Scientist: The target is a bacterial HTH cro/C1-type domain-containing protein: MIEIERGSGNVYADLGMPDAEEMRVKAQLAAKIAEIIKTRKWTQQHAARLLGMTQPKLSNMLRGQFRGVSEAKMLDCLAKLGRDVQIVVGPDRHTEAEGHIEVVFAA

The starting nanobody, numbered sequentially along its chain, is: QVQLQESGGGLVQPGGSLRLSCAASGSIFEFNANGWYRQAPGKQRELVAAIIFGVSEYYADSVKGRFTISRDNAKNTVYLQMNSLKPEDTAVYYCTAYSQLEPLQYWGQGTQVTVSS

In silico complex, binder last:
Amino acid sequence: MIEIERGSGNVYADLGMPDAEEMRVKAQLAAKIAEIIKTRKWTQQHAARLLGMTQPKLSNMLRGQFRGVSEAKMLDCLAKLGRDVQIVVGPDRHTEAEGHIEVVFAA
Amino acid sequence: QVQLQESGGGLVQPGGSLRLSCAASGSIFEFNANGWYRQAPGKQRELVAAIIFGVSEYYADSVKGRFTISRDNAKNTVYLQMNSLKPEDTAVYYCTAYSQLEPLQYWGQGTQVTVSS
């Protein structure tokens, strides 16, 4: 087993992107939306109608081009796909370091 | 259980080319980013290339225009084509796969690339 020095799991941070945390959150949300659509064997045209977006915009989002798609829209997409979404804010870290935002998917 | 195996490393002269392969034993590539890291002696491991959602390619500045990452989902294999190799590209190269749905990142064992006259 090879242990990585950073252990981040965030490819955008590893690439040095200034918006890496935001991009990771969007990537996680987009990946889940894509998984649900694929599991249901929907066409992107059908999914786009259900999700209230154009097919080109959905295609771009599912291909990782989602800077122009808000997190709020992605959460709305998950809700329209039948997923309850809860936002849980953790306790005070009691440190100088900033907290982190991550997405956790229930089984 | 996903396992990643690299191949294609070796000794090459400056200006030469190598193609690294990373074979996966499962269907990890449907939901992940994939990347190639390298670690030279005495240096920290660095990401040199990534492919996100199987289509969006990213490269470190040091390898842009010389390296190309690609993914073949049918073969569960990620490639790194390395052209115009330089002595500073000498490193152990590691394949990795990022799970976007789980907090897991999978790693291969590494393959040595040596660029020397």

Colleague: All structures and binding changes here are computed predictions, not measurements.

Scientist: What does N32F+A50T do to the nanobody?

Colleague: N32 in CDR1 has no steady contact, and A50 in CDR2 grazes target V11. The design ranks higher and becomes the incumbent. F32 meets the target's V11, R24 and A27, and T50 rests against V11. Both probably cover more nonpolar surface, though neither is isolated.

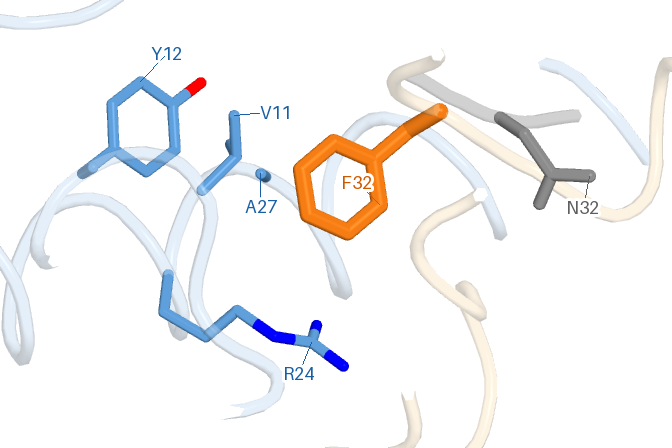
N32F beside target V11, Y12, R24 and A27, with the old side chain gray, the new orange and the target's residues blue. In every panel, a dashed line is a polar contact in that particular model; only those that persist from model to model count as bonds in the text.

Scientist: And A33I+V55D on that design?

Colleague: A33 in CDR1 touches target V11, and V55 in CDR2 lies against target R63. The pair is predicted to diminish binding. I33 keeps V11, but D55 hardly reaches R63, and the nanobody shifts. F32 loses target V11 and A27, which may account for the drop.

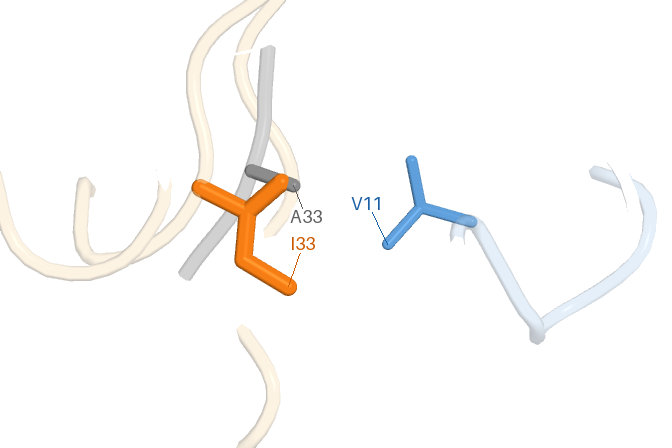
A33I beside target V11.

Scientist: What about Y58W+P103Q+L104I?

Colleague: Y58 in CDR2 covers target L15 and M17. In CDR3, P103 skims the target's G9, R24 and E102, and L104 its G9. This ranks far lower. No reliable binding arrangement emerges, so contacts cannot tell us why.

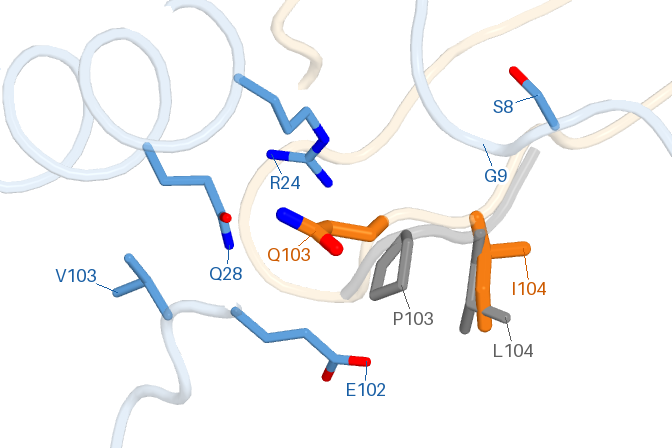
P103Q and L104I overlaid on the earlier design's pose, near target G9, R24, Q28 and E102.

Scientist: How does F53G+Q100A+P103D fare?

Colleague: F53 in CDR2 spans the target's A27, A31, R63, G64 and F66. Q100 in CDR3 touches target A31 and forms a backbone hydrogen bond with Q28, while P103 makes only glancing contacts. The design is expected to be a stronger binder and takes over as incumbent.

The nanobody repositions, and A100 meets target A27. Salt bridges join D103 to target R24 and E30 to target K38. G53 only brushes target R63, while F32 reaches target Y12 and G64. Removing one ring may make room for the other, but the three changes share the credit.

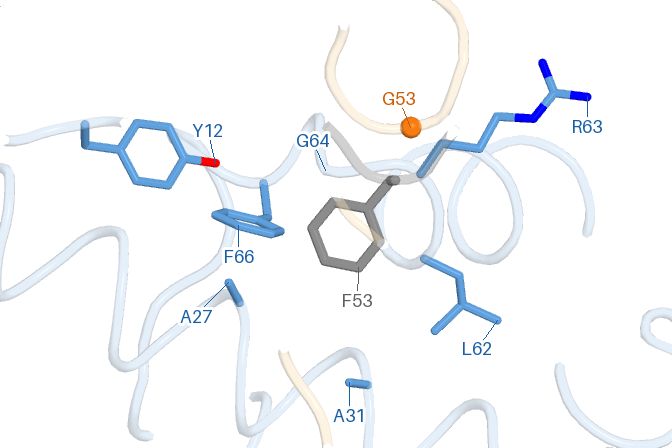
F53G near target A27, A31, R63, G64 and F66.

Scientist: Next, Y58M+Y98E?

Colleague: Y58 covers target L15 and M17, and Y98 in CDR3 lightly touches target G9, R24 and Q28. Predicted binding falls sharply. M58 reaches target Y12 and L15 but not M17, and E98 contacts only G9. Giving up two aromatic rings may leave the nonpolar surface poorly covered.

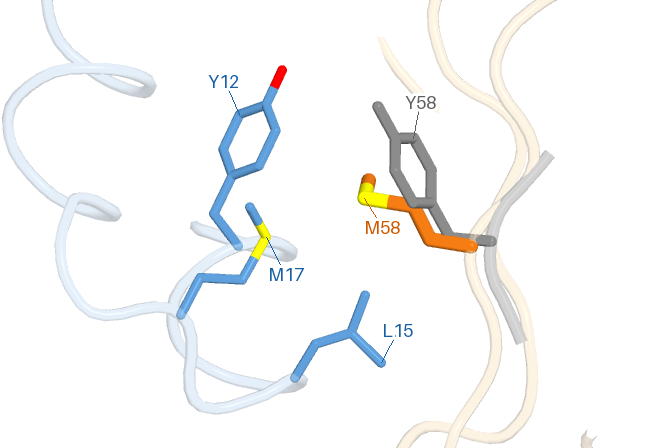
Y58M beside target Y12, L15 and M17.

Scientist: What happens with S56K+Y58L+L101S?

Colleague: In CDR2, S56 grazes target Q65 and Y58 lies over target L15 and M17. L101 in CDR3 nestles among the target's A31, K32, E35 and F105. The design ranks much lower. K56 finds no steady partner, L58 misses M17, and S101 hardly touches its patch. Serine is probably too small and polar to replace leucine there, though that is only one suspect.

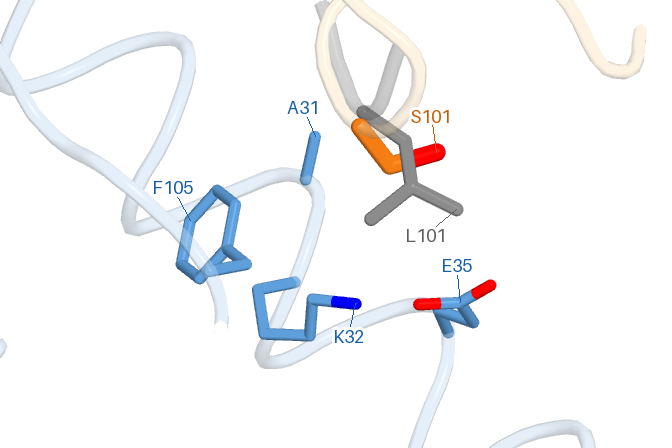
L101S beside target A31, K32, E35 and F105.

Scientist: And I52Y+G53P, both in CDR2?

Colleague: I52 sits against target Y12, and G53 brushes target R63. A much weaker binder is expected. Y52 spreads across target V11, Y12, G64 and F66, and P53 meets R63, but the nanobody shifts, and F32, Y37 and T50 lose packing contacts. A bulky ring beside a rigid proline may unsettle the wider fit.

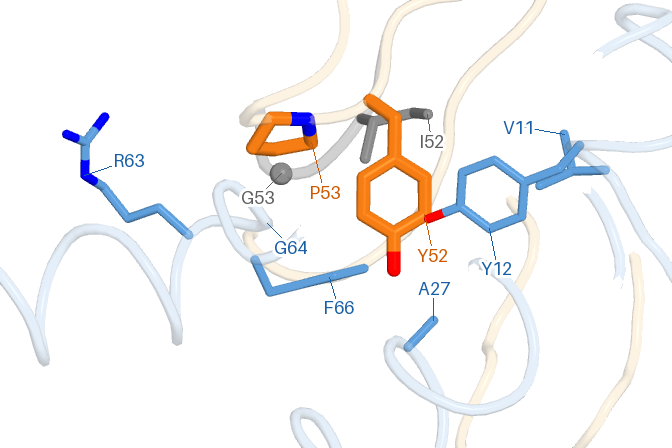
I52Y and G53P near target V11, Y12, R63, G64 and F66.

Scientist: Where does F29N+Y98W land?

Colleague: F29 in CDR1 has no steady partner, and Y98 only skims target G9, R24 and Q28. The pair is predicted to boost binding, making this the incumbent. N29 also stays clear of the target, but W98 lies against target R24 and A27, and A100 gains a backbone hydrogen bond with target Q28. Tryptophan's broad ring plausibly suits arginine's long side chain and the neighboring alanine, though N29 could help indirectly.

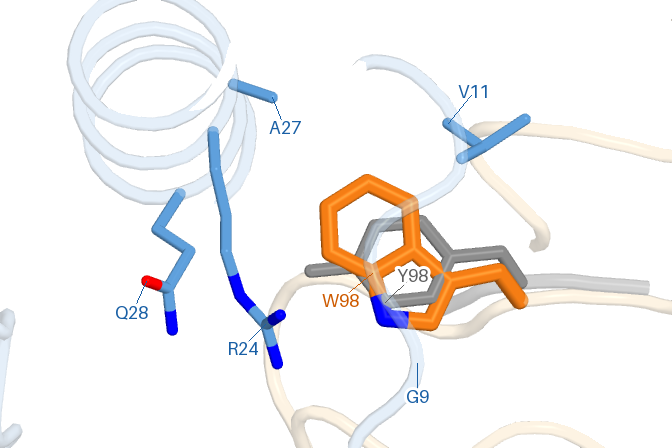
Y98W near target G9, V11, R24, A27 and Q28.

Scientist: What comes of I52T+Y58T?

Colleague: I52 contacts target Y12, and Y58 target L15 and M17. This ranks far below the incumbent. The threonines keep Y12 and L15, but M17 is lost, as is V55's contact with target R63. Short, partly polar side chains probably cover this hydrophobic patch less well.

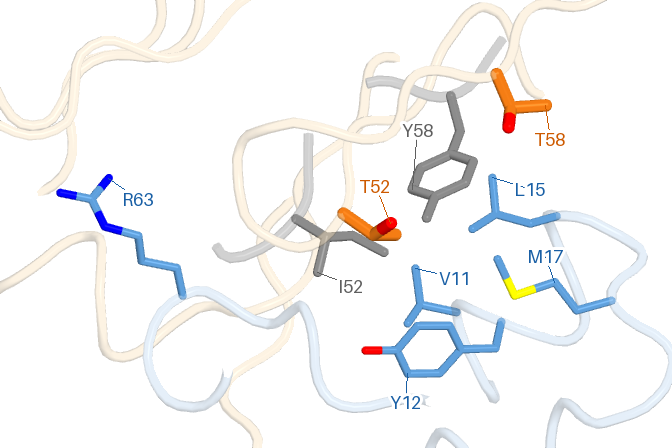
I52T and Y58T near target Y12, L15 and M17.

Scientist: How about A33I+Y58R+W98Y?

Colleague: A33 grazes target V11, Y58 covers target L15 and M17, and W98 rests on target R24 and A27. Binding is predicted to diminish greatly. I33 meets target V11 and Y12, Y98 moves to V11, and R58 loses M17 while approaching the positively charged target R67. F32 also loses target A27, G64 and F66. Both repulsion and disturbed packing could contribute.

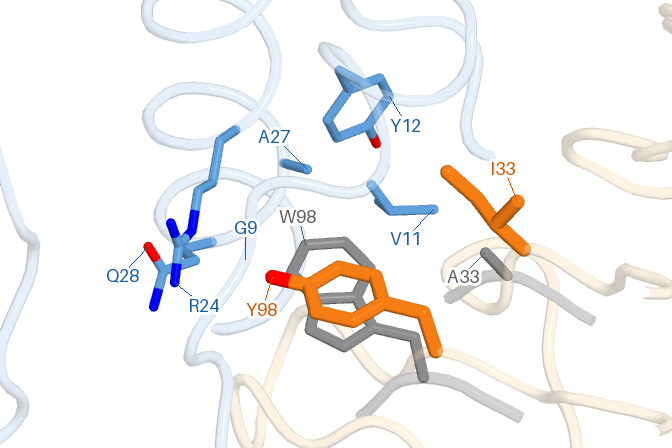
W98Y and A33I near target V11, Y12, R24 and A27.

Scientist: And A33I+W98Y, leaving Y58 in place?

Colleague: Again A33 starts just within reach of target V11, with W98 on target R24 and A27. The design ranks lower, though less severely, suggesting that Y58R adds its own cost. I33 touches target V11 and Y12, Y98 trades its partners for V11, and A100's hydrogen bond with target Q28 disappears. Extra contact around V11 apparently cannot compensate.

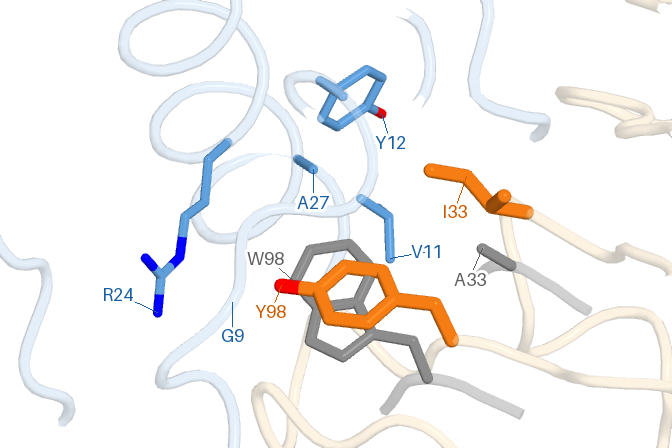
W98Y and A33I beside target V11, Y12, R24 and A27.

Scientist: What does A33I+V55D do on the present incumbent?

Colleague: A33 brushes target V11, and V55 leans on target R63. It is expected to be a far weaker binder. I33 reaches target V11 and Y12, and D55 hydrogen-bonds to target Q65. However, E30 loses its salt bridge with target K38, and F32 leaves target A27 and G64. Isoleucine's bulk may displace CDR1.

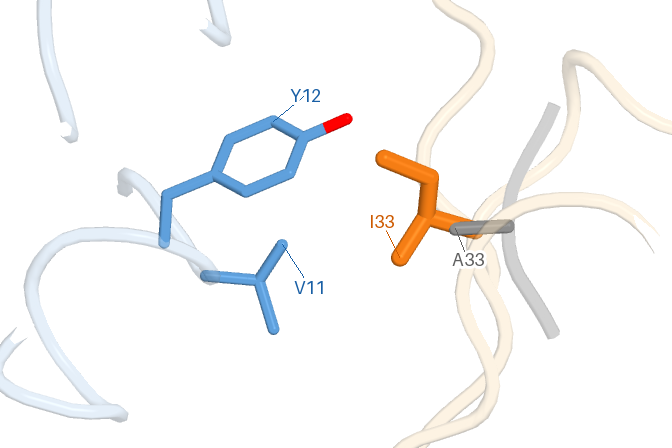
A33I beside target V11 and Y12.

Scientist: And S56L+Y58L+L101V?

Colleague: S56 skims target Q65, Y58 covers target L15 and M17, and L101 touches target A31, K32, E35 and F105. The ranking drops steeply. L56 merely grazes target G64, L58 swaps M17 for Y12, and V101 loses F105. Hydrophobic character alone seems insufficient, so reach and shape probably matter.

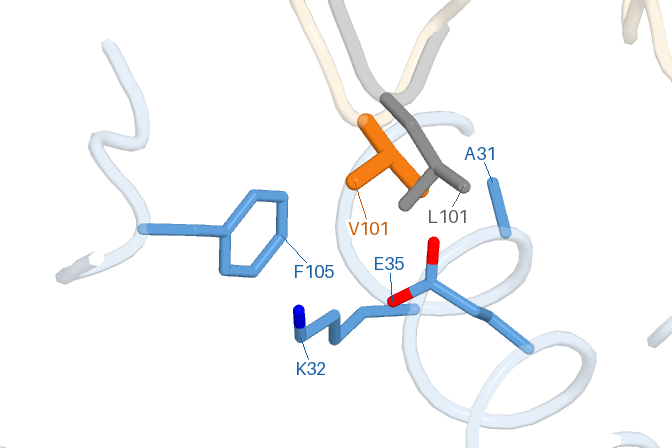
L101V beside target A31, K32, E35 and F105.

Scientist: What about A33I+Y58R, keeping W98?

Colleague: A33 is at the edge of target V11, and Y58 on target L15 and M17. This ranks far lower, so keeping tryptophan does not rescue the pair. I33 adds target Y12, while R58 again misses M17 and nears target R67. E30's salt bridge and F32's contacts with target A27 and G64 vanish, as with the preceding A33I+V55D, pointing tentatively to their shared isoleucine.

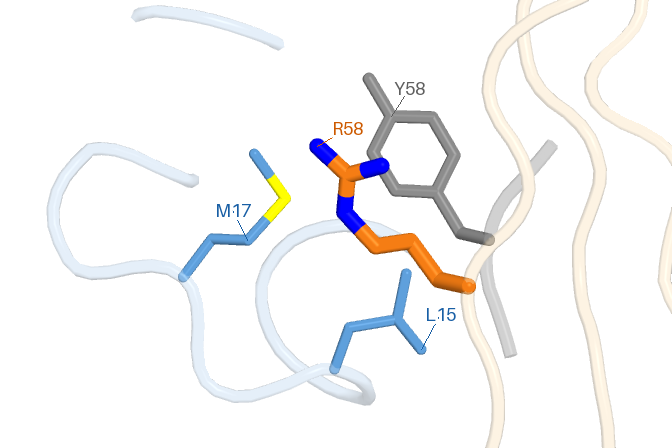
Y58R beside target L15 and M17.

Scientist: How does V55D+W98Y compare?

Colleague: V55 contacts target R63, and W98 target R24 and A27. A weaker binder is predicted. D55 forms a salt bridge with R63, but Y98 retreats to target G9, and A100 loses its hydrogen bond with target Q28. An exposed charge pair may gain too little, after shedding water, to offset those losses.

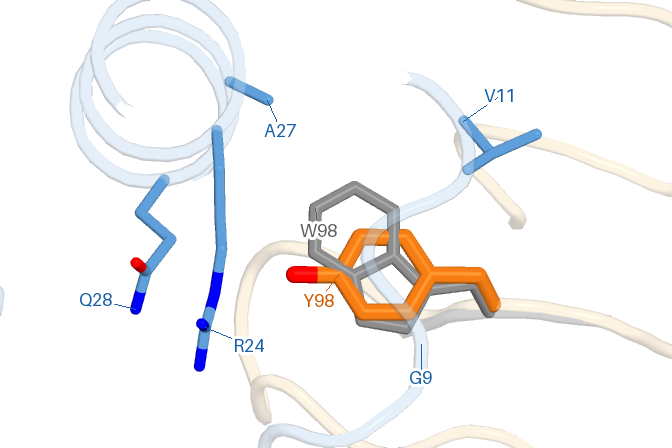
W98Y near target G9, V11, R24, A27 and Q28.

Scientist: And F32D+V55G+L101I?

Colleague: F32 sits among target A27, G64 and F66, V55 against target R63, and L101 on target A31, K32, E35 and F105. Predicted binding is greatly diminished. D32 only brushes A31, G55 has no steady contact, and I101 loses K32 and F105. G54 gains a backbone hydrogen bond with R63, but reduced packing at three sites likely outweighs it.

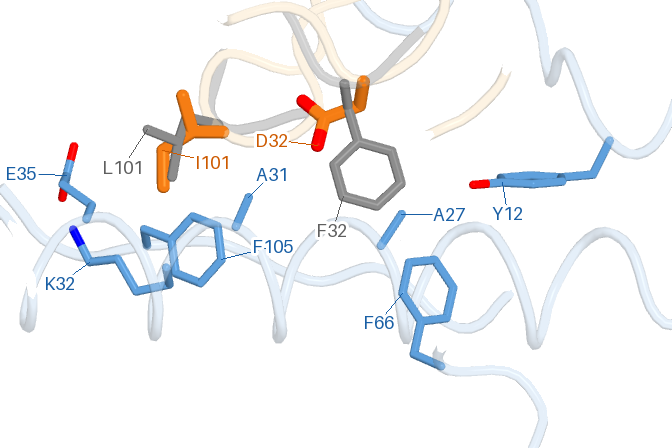
L101I and F32D near target A27, A31, K32, E35, F66 and F105.

Scientist: Which design is best overall?

Colleague: The incumbent carrying F29N+N32F+A50T+F53G+Y98W+Q100A+P103D, which ranks far above the start and has a confidently predicted interface: QVQLQESGGGLVQPGGSLRLSCAASGSINEFFANGWYRQAPGKQRELVATIIGGVSEYYADSVKGRFTISRDNAKNTVYLQMNSLKPEDTAVYYCTAWSALEDLQYWGQGTQVTVSS

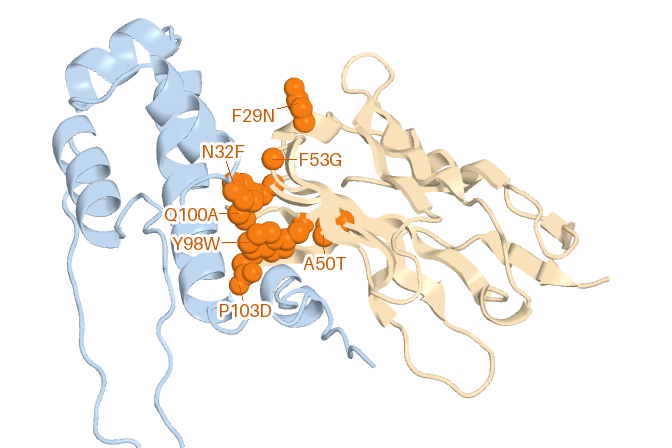
The final complex, with the target pale blue, the nanobody pale orange and side chains that differ from the start as orange spheres.

Scientist: So what does this target want from a binder?

Colleague: The predictions favor aromatic rings in three places: F32 at target A27, G64 and F66, Y58 over target L15 and M17, and W98 against target R24 and A27. They also favor L101, which reaches target F105, and modest side chains at T50, I52 and V55, facing target V11, Y12 and R63 respectively. G53 and A100 are small, with A100 hydrogen-bonding through the backbone to target Q28. Acidic E30 and D103 pair with target K38 and R24, while framework Y37 hydrogen-bonds to target D14 and L47 touches target D14 and L15.

Since the changes come in groups, single-position lessons remain inferences. The predictions argue against replacing Y58 or L101, shrinking W98, adding bulk at 33 or 52, and placing aspartate at 32 or 55, even when a new contact appears.